# Reading an interface through its mutants: a minibinder for a Methylobacter coiled coil

Our target is a coiled coil domain-containing protein from Methylobacter.

Here is the target sequence: MKQREVYEHKLQTQLDEWNAAIDQLKVRADQAEADAKVEYDKHIDELRQKQQIALSKLEELRQAGDEAWENLKADVEAASNSLGESVNLATARFK

And here is the minibinder we start from: MSIIEQIQAIVAELAPKASPDIQWRAQNRAYKAYRAAMAENPGLSEEEIRRIMRRAVEEFLEEERRR

The predicted pose of the binder on its target:
Amino acid sequence: MKQREVYEHKLQTQLDEWNAAIDQLKVRADQAEADAKVEYDKHIDELRQKQQIALSKLEELRQAGDEAWENLKADVEAASNSLGESVNLATARFK
Amino acid sequence: MSIIEQIQAIVAELAPKASPDIQWRAQNRAYKAYRAAMAENPGLSEEEIRRIMRRAVEEFLEEERRR
């Protein structure tokens, strides 16, 4: 297995975990009172958008030549970390 | 067009009026199908991949209609 493929798999696993966490937040949002649900659904839409952006960057990374790969790796890592922070904040705020 | 953009386009074509939640779940189903297909047959053409993703969205929407 090539080193790039191992690292790309790690990034995929991270993004899959965030996808699952967002789905769990949607379950909580659907159980909330009407006012809170409106706010929570807005945050969930934002998280879903961030997840799609990070996933798009990961797919770009998979197709990149070796020269571009190192720069794109940093972009995917930053997007994944930003998403993770946002998911963690939402988890703390959702009741 | 990236894979994610292709998936978004397929879902927009097949379910333009579905709720944001349904569209999201359809996109996830297509992405999962894409990843499974690439794991099994890395040499698939772009057209074959697009057909696989489209079929996954169609199957998901058919399942949703039955609920």

Every statement about binding traces back to a prediction, so the structures and outcomes alike are computed rather than measured.

## 1. Gln23→Arg/Leu44→Lys

We begin with Gln23, in the binder's second helix, and Leu44, in a loop. Neither keeps up any contact with the target. With Gln23→Arg/Leu44→Lys, the binder is predicted to bind the target more avidly.

The new side chains don't engage the target either, so contacts can't explain the gain. Both add positive charge, which might suit the target's acidic residues, but we can't tell which substitution matters. We carry both forward in the best design so far.

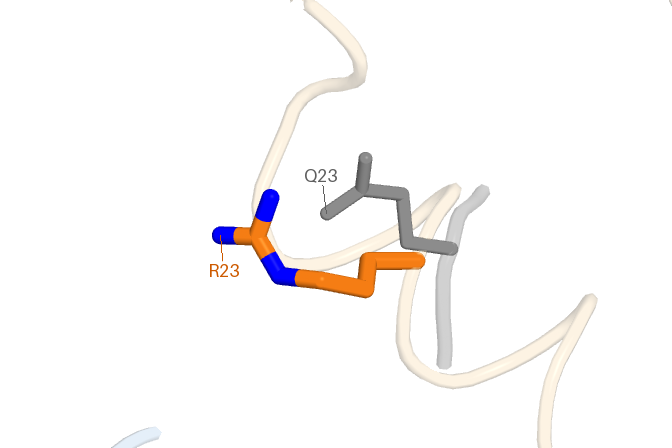
Gln23→Arg, with the old side chain gray and the new one orange; target residues are blue in close-ups, but none is near enough to appear here. Here and below, any dashes link polar atoms that lie close in one sampled model; the text counts only contacts that most of the models share.

## 2. Tyr34→Arg

Tyr34, in helix 2, lies against the target's Glu59 and hydrogen-bonds to it. Under Tyr34→Arg, predicted binding to the target is severely impaired.

The arginine forms a salt bridge with Glu59, but the packing is gone, and the binder's Trp24 loses its hydrogen bond to target Asp23. Perhaps a flexible, charged side chain seats this helix less well than a ring does. We keep the tyrosine.

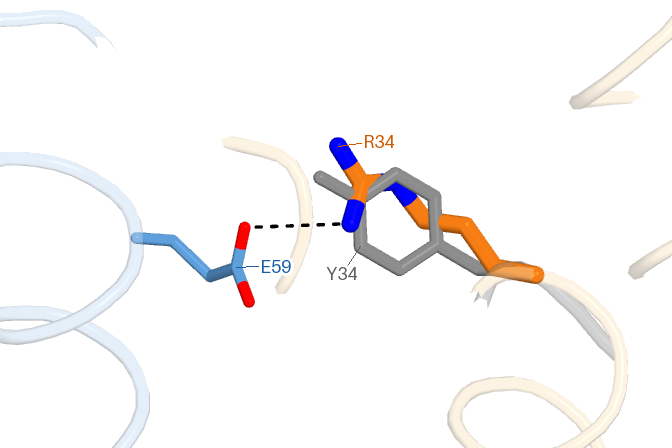
Tyr34→Arg beside the target's Glu59.

## 3. Gln8→Val

Now to helix 1, where Gln8 just grazes the target's Gln52. After Gln8→Val, the binder shows a loss in computed affinity relative to the best design so far.

Valine grazes Gln52 too, and the differences turn up in helix 2. There, Trp24 lets go of target Asn19 and Asp23, and the binder's Asn28 loses its hydrogen bond to Asn19. Valine branches close to the backbone and suits helices less well than glutamine, so it may disturb how the binder's helices sit together. Gln8 stays.

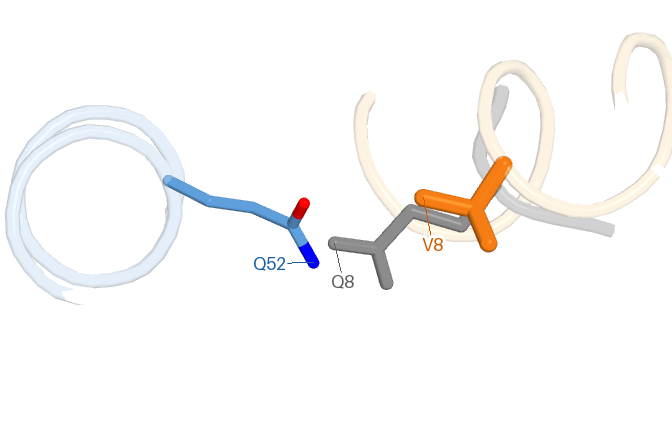
Gln8→Val next to the target's Gln52.

## 4. Arg35→Thr

Arg35, in helix 2, rests on the target's Gln12 and hydrogen-bonds to it, while sitting near another positive charge, target Arg62. Where Arg35→Thr is made, the binder's modelled affinity drops steeply.

The mutant can't be placed on the target with confidence, so we have no new contacts to read. Presumably threonine is too short to stand in for arginine, and any relief from charge repulsion doesn't cover the cost. We hold on to Arg35.

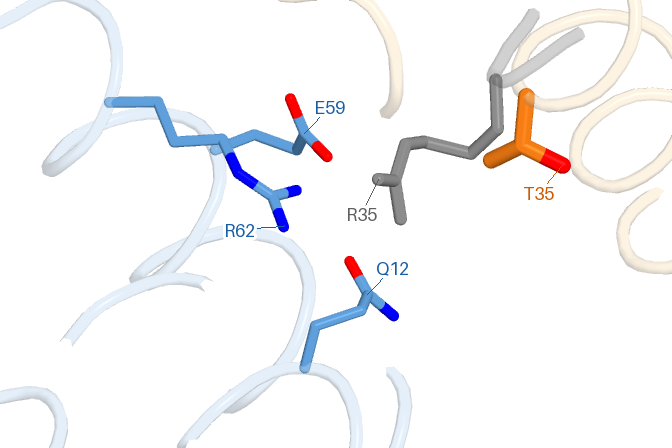
Arg35→Thr with the target's Gln12, Glu59 and Arg62.

## 5. Ser2→Asn

Just ahead of helix 1, Ser2 makes only glancing contact with the target's Ser56. Ser2→Asn, the prediction says, leaves the binder gripping the target more tightly.

Asparagine hydrogen-bonds to both the backbone and the side chain of Ser56 and leans on target Glu59, so its longer reach is the likely advantage. The binder's Ile4 now meets Glu59 too, and its Trp24 picks up target Ile22. Notice that binder Tyr34 gives up its hold on Glu59, which suggests that this contact is dispensable. Asn2 joins the best design so far.

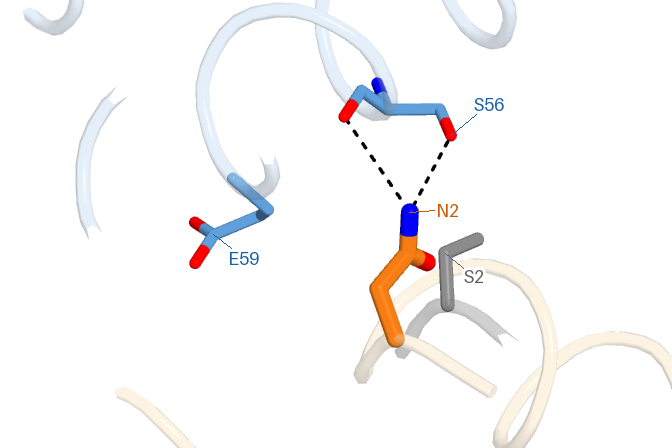
Ser2→Asn alongside the target's Ser56 and Glu59.

## 6. Glu47→Lys

Glu47 is in helix 3 and has no lasting contact with the target. When you put the charge reversal Glu47→Lys into the binder, predicted affinity holds about level.

Lysine finds no partner either. The binder's Asn2 loses its bond to the backbone of target Ser56 and its packing against Glu59, while binder Tyr34 regains its hydrogen bond to that glutamate. Extra positive charge apparently doesn't help just anywhere, and we leave this substitution behind.

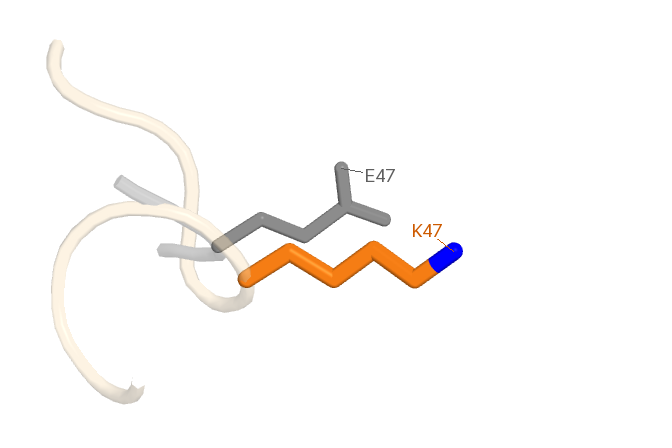
Glu47→Lys, with no target residue close enough to show.

## 7. Pro42→Lys

Pro42 sits in a binder loop, with no regular partner on the target. With Pro42→Lys, we can expect the binder to bind much as before.

The lysine brushes the target's Glu5, and the binder's Tyr31 adds packing against target Gln12. Opposite charges attract, but so light a touch is probably worth little in water. The proline remains.

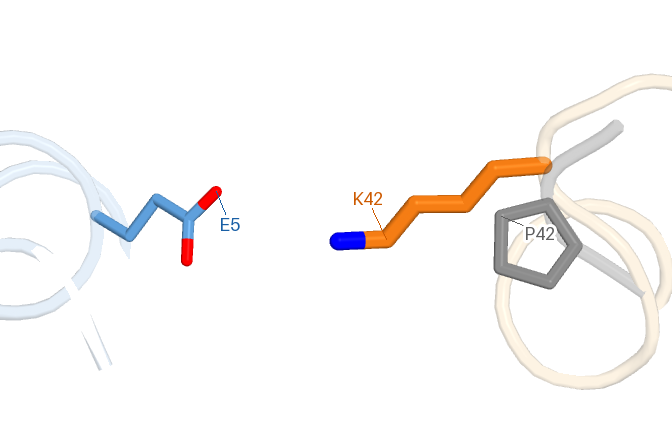
Pro42→Lys near the target's Glu5.

## 8. Arg35→Leu

Let's return to Arg35, which in the best design so far lies against target Gln12 and forms a salt bridge with target Asp16. Under Arg35→Leu, modelled binding is greatly weakened.

Leucine only skims the target's Gln12 and Arg62, and the salt bridge disappears. Elsewhere in the binder, Asn2 and Trp24 shed some contacts, though Tyr34 bonds to target Glu59 again. With both threonine and leucine faring badly, I infer that this position needs reach, positive charge or both. Again we keep arginine.

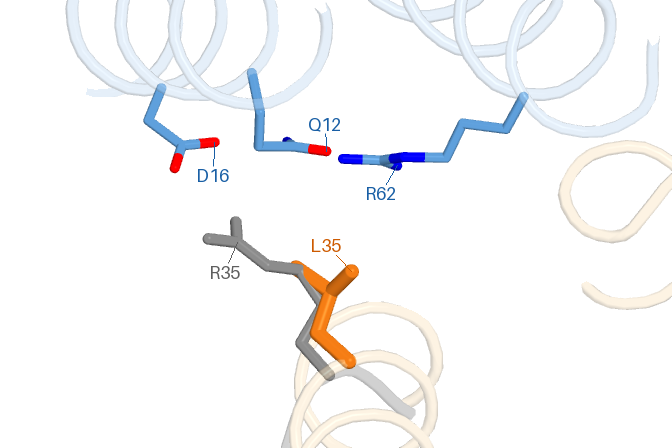
Arg35→Leu among the target's Gln12, Asp16 and Arg62.

## 9. Trp24→Ser

Trp24, in helix 2, nestles among the target's Asn19, Ile22, Arg48, Gln51 and Gln52, and hydrogen-bonds to its Asp23. After Trp24→Ser, the binder shows a large loss in predicted affinity against the best design so far.

No reliable bound arrangement emerges. Tryptophan offers a broad, flat surface with a hydrogen-bond donor on its edge, and little serine probably leaves most of that site empty. The tryptophan stays.

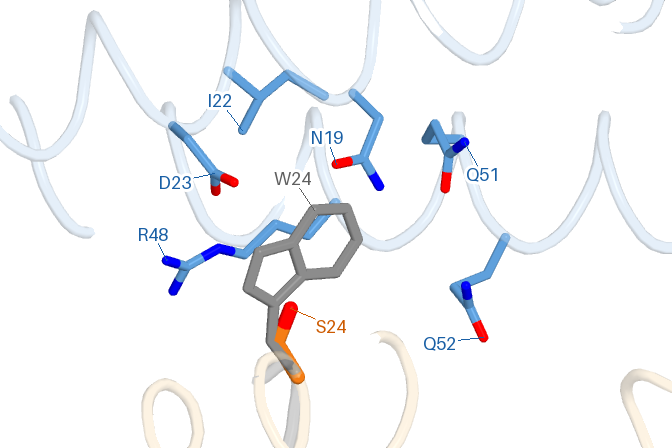
Trp24→Ser laid onto the earlier design's pose, with the target's Asn19, Ile22, Asp23, Arg48, Gln51 and Gln52.

## 10. Asn28→Asp

One turn along helix 2, Asn28 hydrogen-bonds to the target's Asn19. Where we make Asn28→Asp, computed affinity falls sharply.

Here too, the binder's position on the target becomes uncertain. Aspartate has nearly the same shape as asparagine, but it trades a hydrogen-bond donor for a negative charge. With target Asp23 nearby, repulsion is a plausible culprit, as is the missing donor. We retain Asn28.

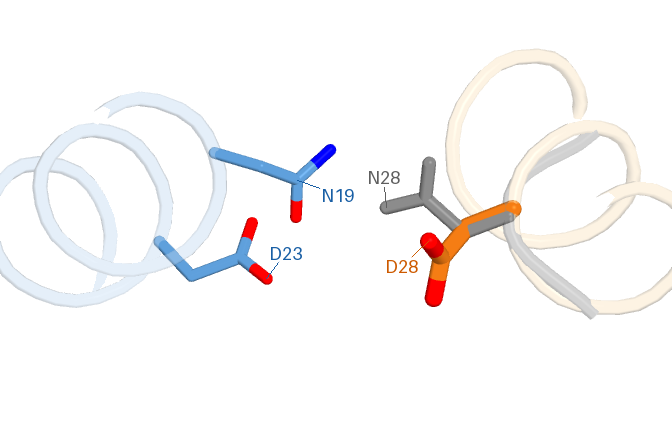
Asn28→Asp superimposed on the earlier design's pose, beside the target's Asn19 and Asp23.

## 11. Tyr31→Val

Another turn along, Tyr31 hydrogen-bonds to the target's Gln12 and Glu59 and sits against its Leu55. Tyr31→Val is expected to leave the binder binding far less tightly.

Valine makes no sustained contact, and the whole binder shifts. Its Pro20 and Asp21 settle against target Asp45 and Lys26, while its Asn2 and Gln8 lose their hydrogen bonds to target Ser56 and Gln52. The tyrosine's ring and hydroxyl seem to hold the binder in register, and we keep them.

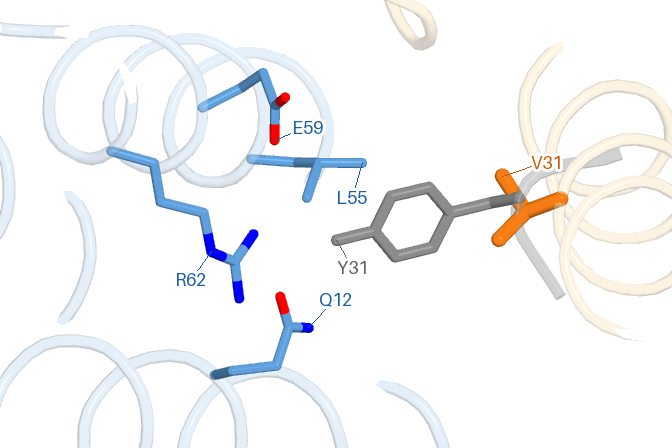
Tyr31→Val with the target's Gln12, Leu55, Glu59 and Arg62.

## 12. Glu5→Gly/Asn28→Asp

The binder's Glu5, in helix 1, scarcely reaches target Ser56, while its Asn28 bonds to target Asn19. When you put Glu5→Gly/Asn28→Asp into the binder, predicted affinity plunges.

We get no trustworthy picture of the complex. Glycine may loosen the helix, but Asn28→Asp alone already produces a large loss, so we can say only that glycine doesn't rescue it. Neither substitution goes forward.

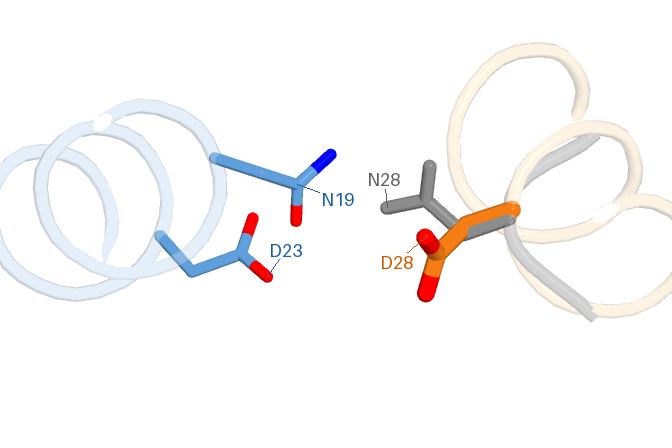
Asn28→Asp from this mutant, laid onto the earlier design's pose near the target's Asn19 and Asp23.

## 13. Ala12→Glu/Met53→Val

Ala12 is in the binder's first helix and Met53 in its third, and neither has a consistent contact with the target. With Ala12→Glu/Met53→Val, the modelled binder takes hold of the target more avidly.

The new residues also stay out of the interface, yet binder Ile3 now rests on target Glu59, and binder Pro20 on target Asp45. A small adjustment of the helical bundle could be responsible, though we can't assign it to either substitution. Both enter the best design so far.

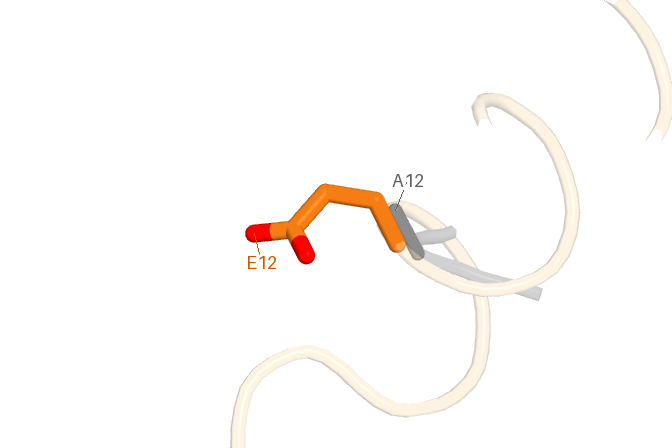
Ala12→Glu, with no target residue near enough to be drawn.

## 14. Trp24→His/Tyr31→Val

In helix 2, Trp24 now contacts the target's Asn19, Ile22, Asp23, Arg48 and Gln51, and Tyr31 spans the target's Gln12, Leu55 and Glu59. Under Trp24→His/Tyr31→Val, computed binding is badly impaired.

Histidine lies against Arg48 and hydrogen-bonds to it, but misses the rest of the site, and valine again finds no partner. The binder's Asn28 loses target Asn19, and new contacts from binder Glu5 and Tyr34 evidently don't compensate. The smaller ring probably covers too little, but Tyr31→Val is so costly alone that histidine's share is unknown. We take neither.

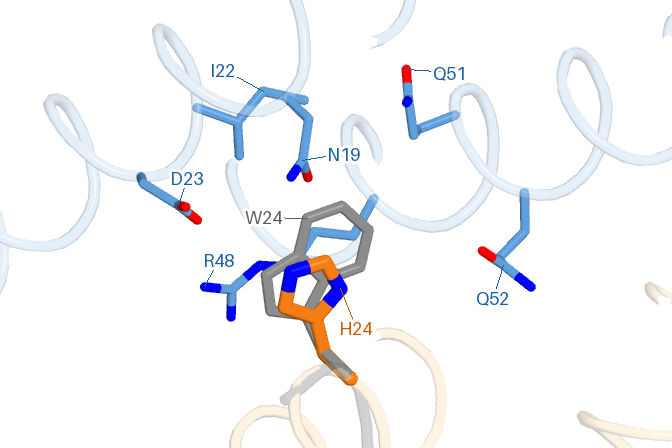
Trp24→His amid the target's Asn19, Ile22, Asp23, Arg48, Gln51 and Gln52.

## 15. Ile3→Pro/Tyr31→Ile

Ile3 opens helix 1 and leans on target Glu59, which the binder's Tyr31 also engages, along with target Gln12 and Leu55. After Ile3→Pro/Tyr31→Ile, the binder is predicted to show far lower affinity than the best design so far.

Proline preserves the packing against Glu59, but Ile31 merely brushes target Gln52 and Leu55. The binder gains hydrogen bonds through Ile4, Glu5 and Tyr34 and loses packing at Pro20 and Trp24. Given what valine does at position 31, I suspect the missing tyrosine, though proline may contribute. Both are set aside.

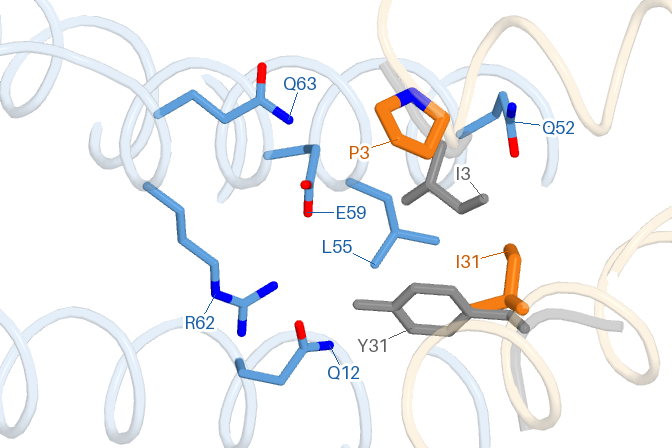
Ile3→Pro/Tyr31→Ile with the target's Gln12, Gln52, Leu55, Glu59, Arg62 and Gln63.

## 16. Ile4→Thr

Ile4, in helix 1, fits against the target's Leu55, Ser56 and Glu59. Where Ile4→Thr is made, the binder's predicted affinity declines.

Threonine keeps only the contact with Ser56. It branches as isoleucine does, but it is shorter and polar, and so is probably a poorer match for the greasy side chain of Leu55. We stay with isoleucine.

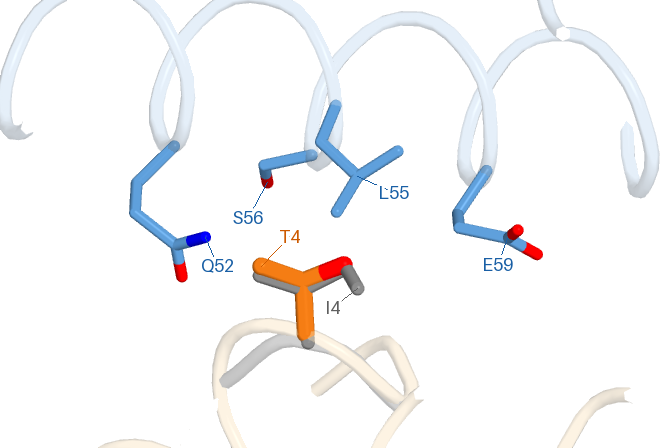
Ile4→Thr facing the target's Gln52, Leu55, Ser56 and Glu59.

## 17. Asn2→Ser/Tyr31→Arg

Ahead of helix 1, Asn2 bonds to target Ser56 and rests on Glu59. In helix 2, Tyr31 bonds to target Gln12 and Glu59 and lies on Leu55. In the prediction, Asn2→Ser/Tyr31→Arg leaves the binder binding much less tightly.

Serine hardly reaches Glu59. Arginine still covers Leu55, but hydrogen-bonds to target Gln52 in place of tyrosine's partners. The binder's Trp24 parts from target Asn19, Ile22 and Asp23, although its Asp21 and Tyr34 gain contacts. Going back to serine likely costs something, and arginine may draw helix 2 out of position, but this mutant doesn't separate the effects. We adopt neither.

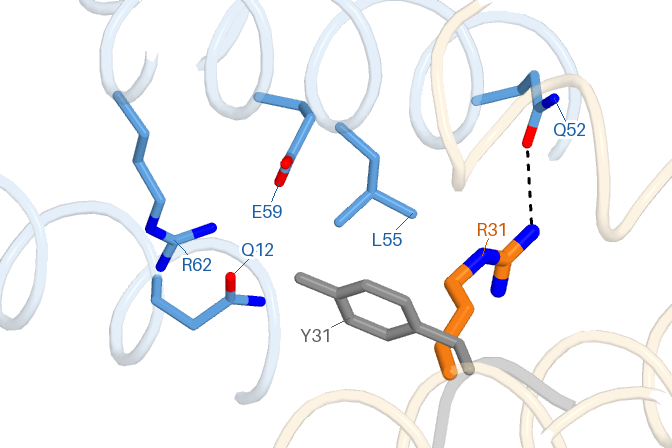
Tyr31→Arg with the target's Gln12, Gln52, Leu55, Glu59 and Arg62.

## What this target wants from a binder

The best design overall is mutant 13, carrying Ser2→Asn/Ala12→Glu/Gln23→Arg/Leu44→Lys/Met53→Val. It is predicted to bind far better than our starting design, and its interface is modelled with confidence.

Here is its sequence: MNIIEQIQAIVEELAPKASPDIRWRAQNRAYKAYRAAMAENPGKSEEEIRRIVRRAVEEFLEEERRR

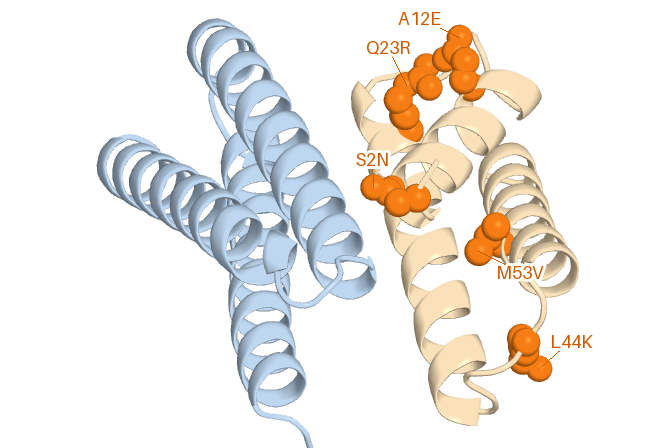
The whole final complex, with the target pale blue, the binder pale orange and the side chains that differ from the start as orange spheres.

So what should you take away? The predictions favor an interface built on one face of the binder's second helix. They favor tryptophan at 24, covering the target between Asn19, Ile22, Arg48 and Gln51 and bonding to Asp23, and a neutral amide at 28 for target Asn19. At 31 they favor tyrosine, which lies on target Leu55 and links Gln12 with Glu59, and at 35 a long, positive arginine for target Gln12 and Asp16. Near the start of that helix, Pro20 meets target Asp45 and Asp21 pairs with target Arg48, though no mutant tests either.

At the binder's N-terminus, the predictions prefer asparagine at 2, bonding to target Ser56, and hydrophobic isoleucine at 4, against target Leu55. Substitutions outside the interface can help as well, but ours come in pairs and their reasons remain uncertain.

Finally, the predictions argue against shrinking the binder's side chains at 4, 24, 31 or 35, against a negative charge at 28, and against valine at 8. They also disfavor arginine at 34, which reminds us that a new salt bridge need not improve the interface as a whole.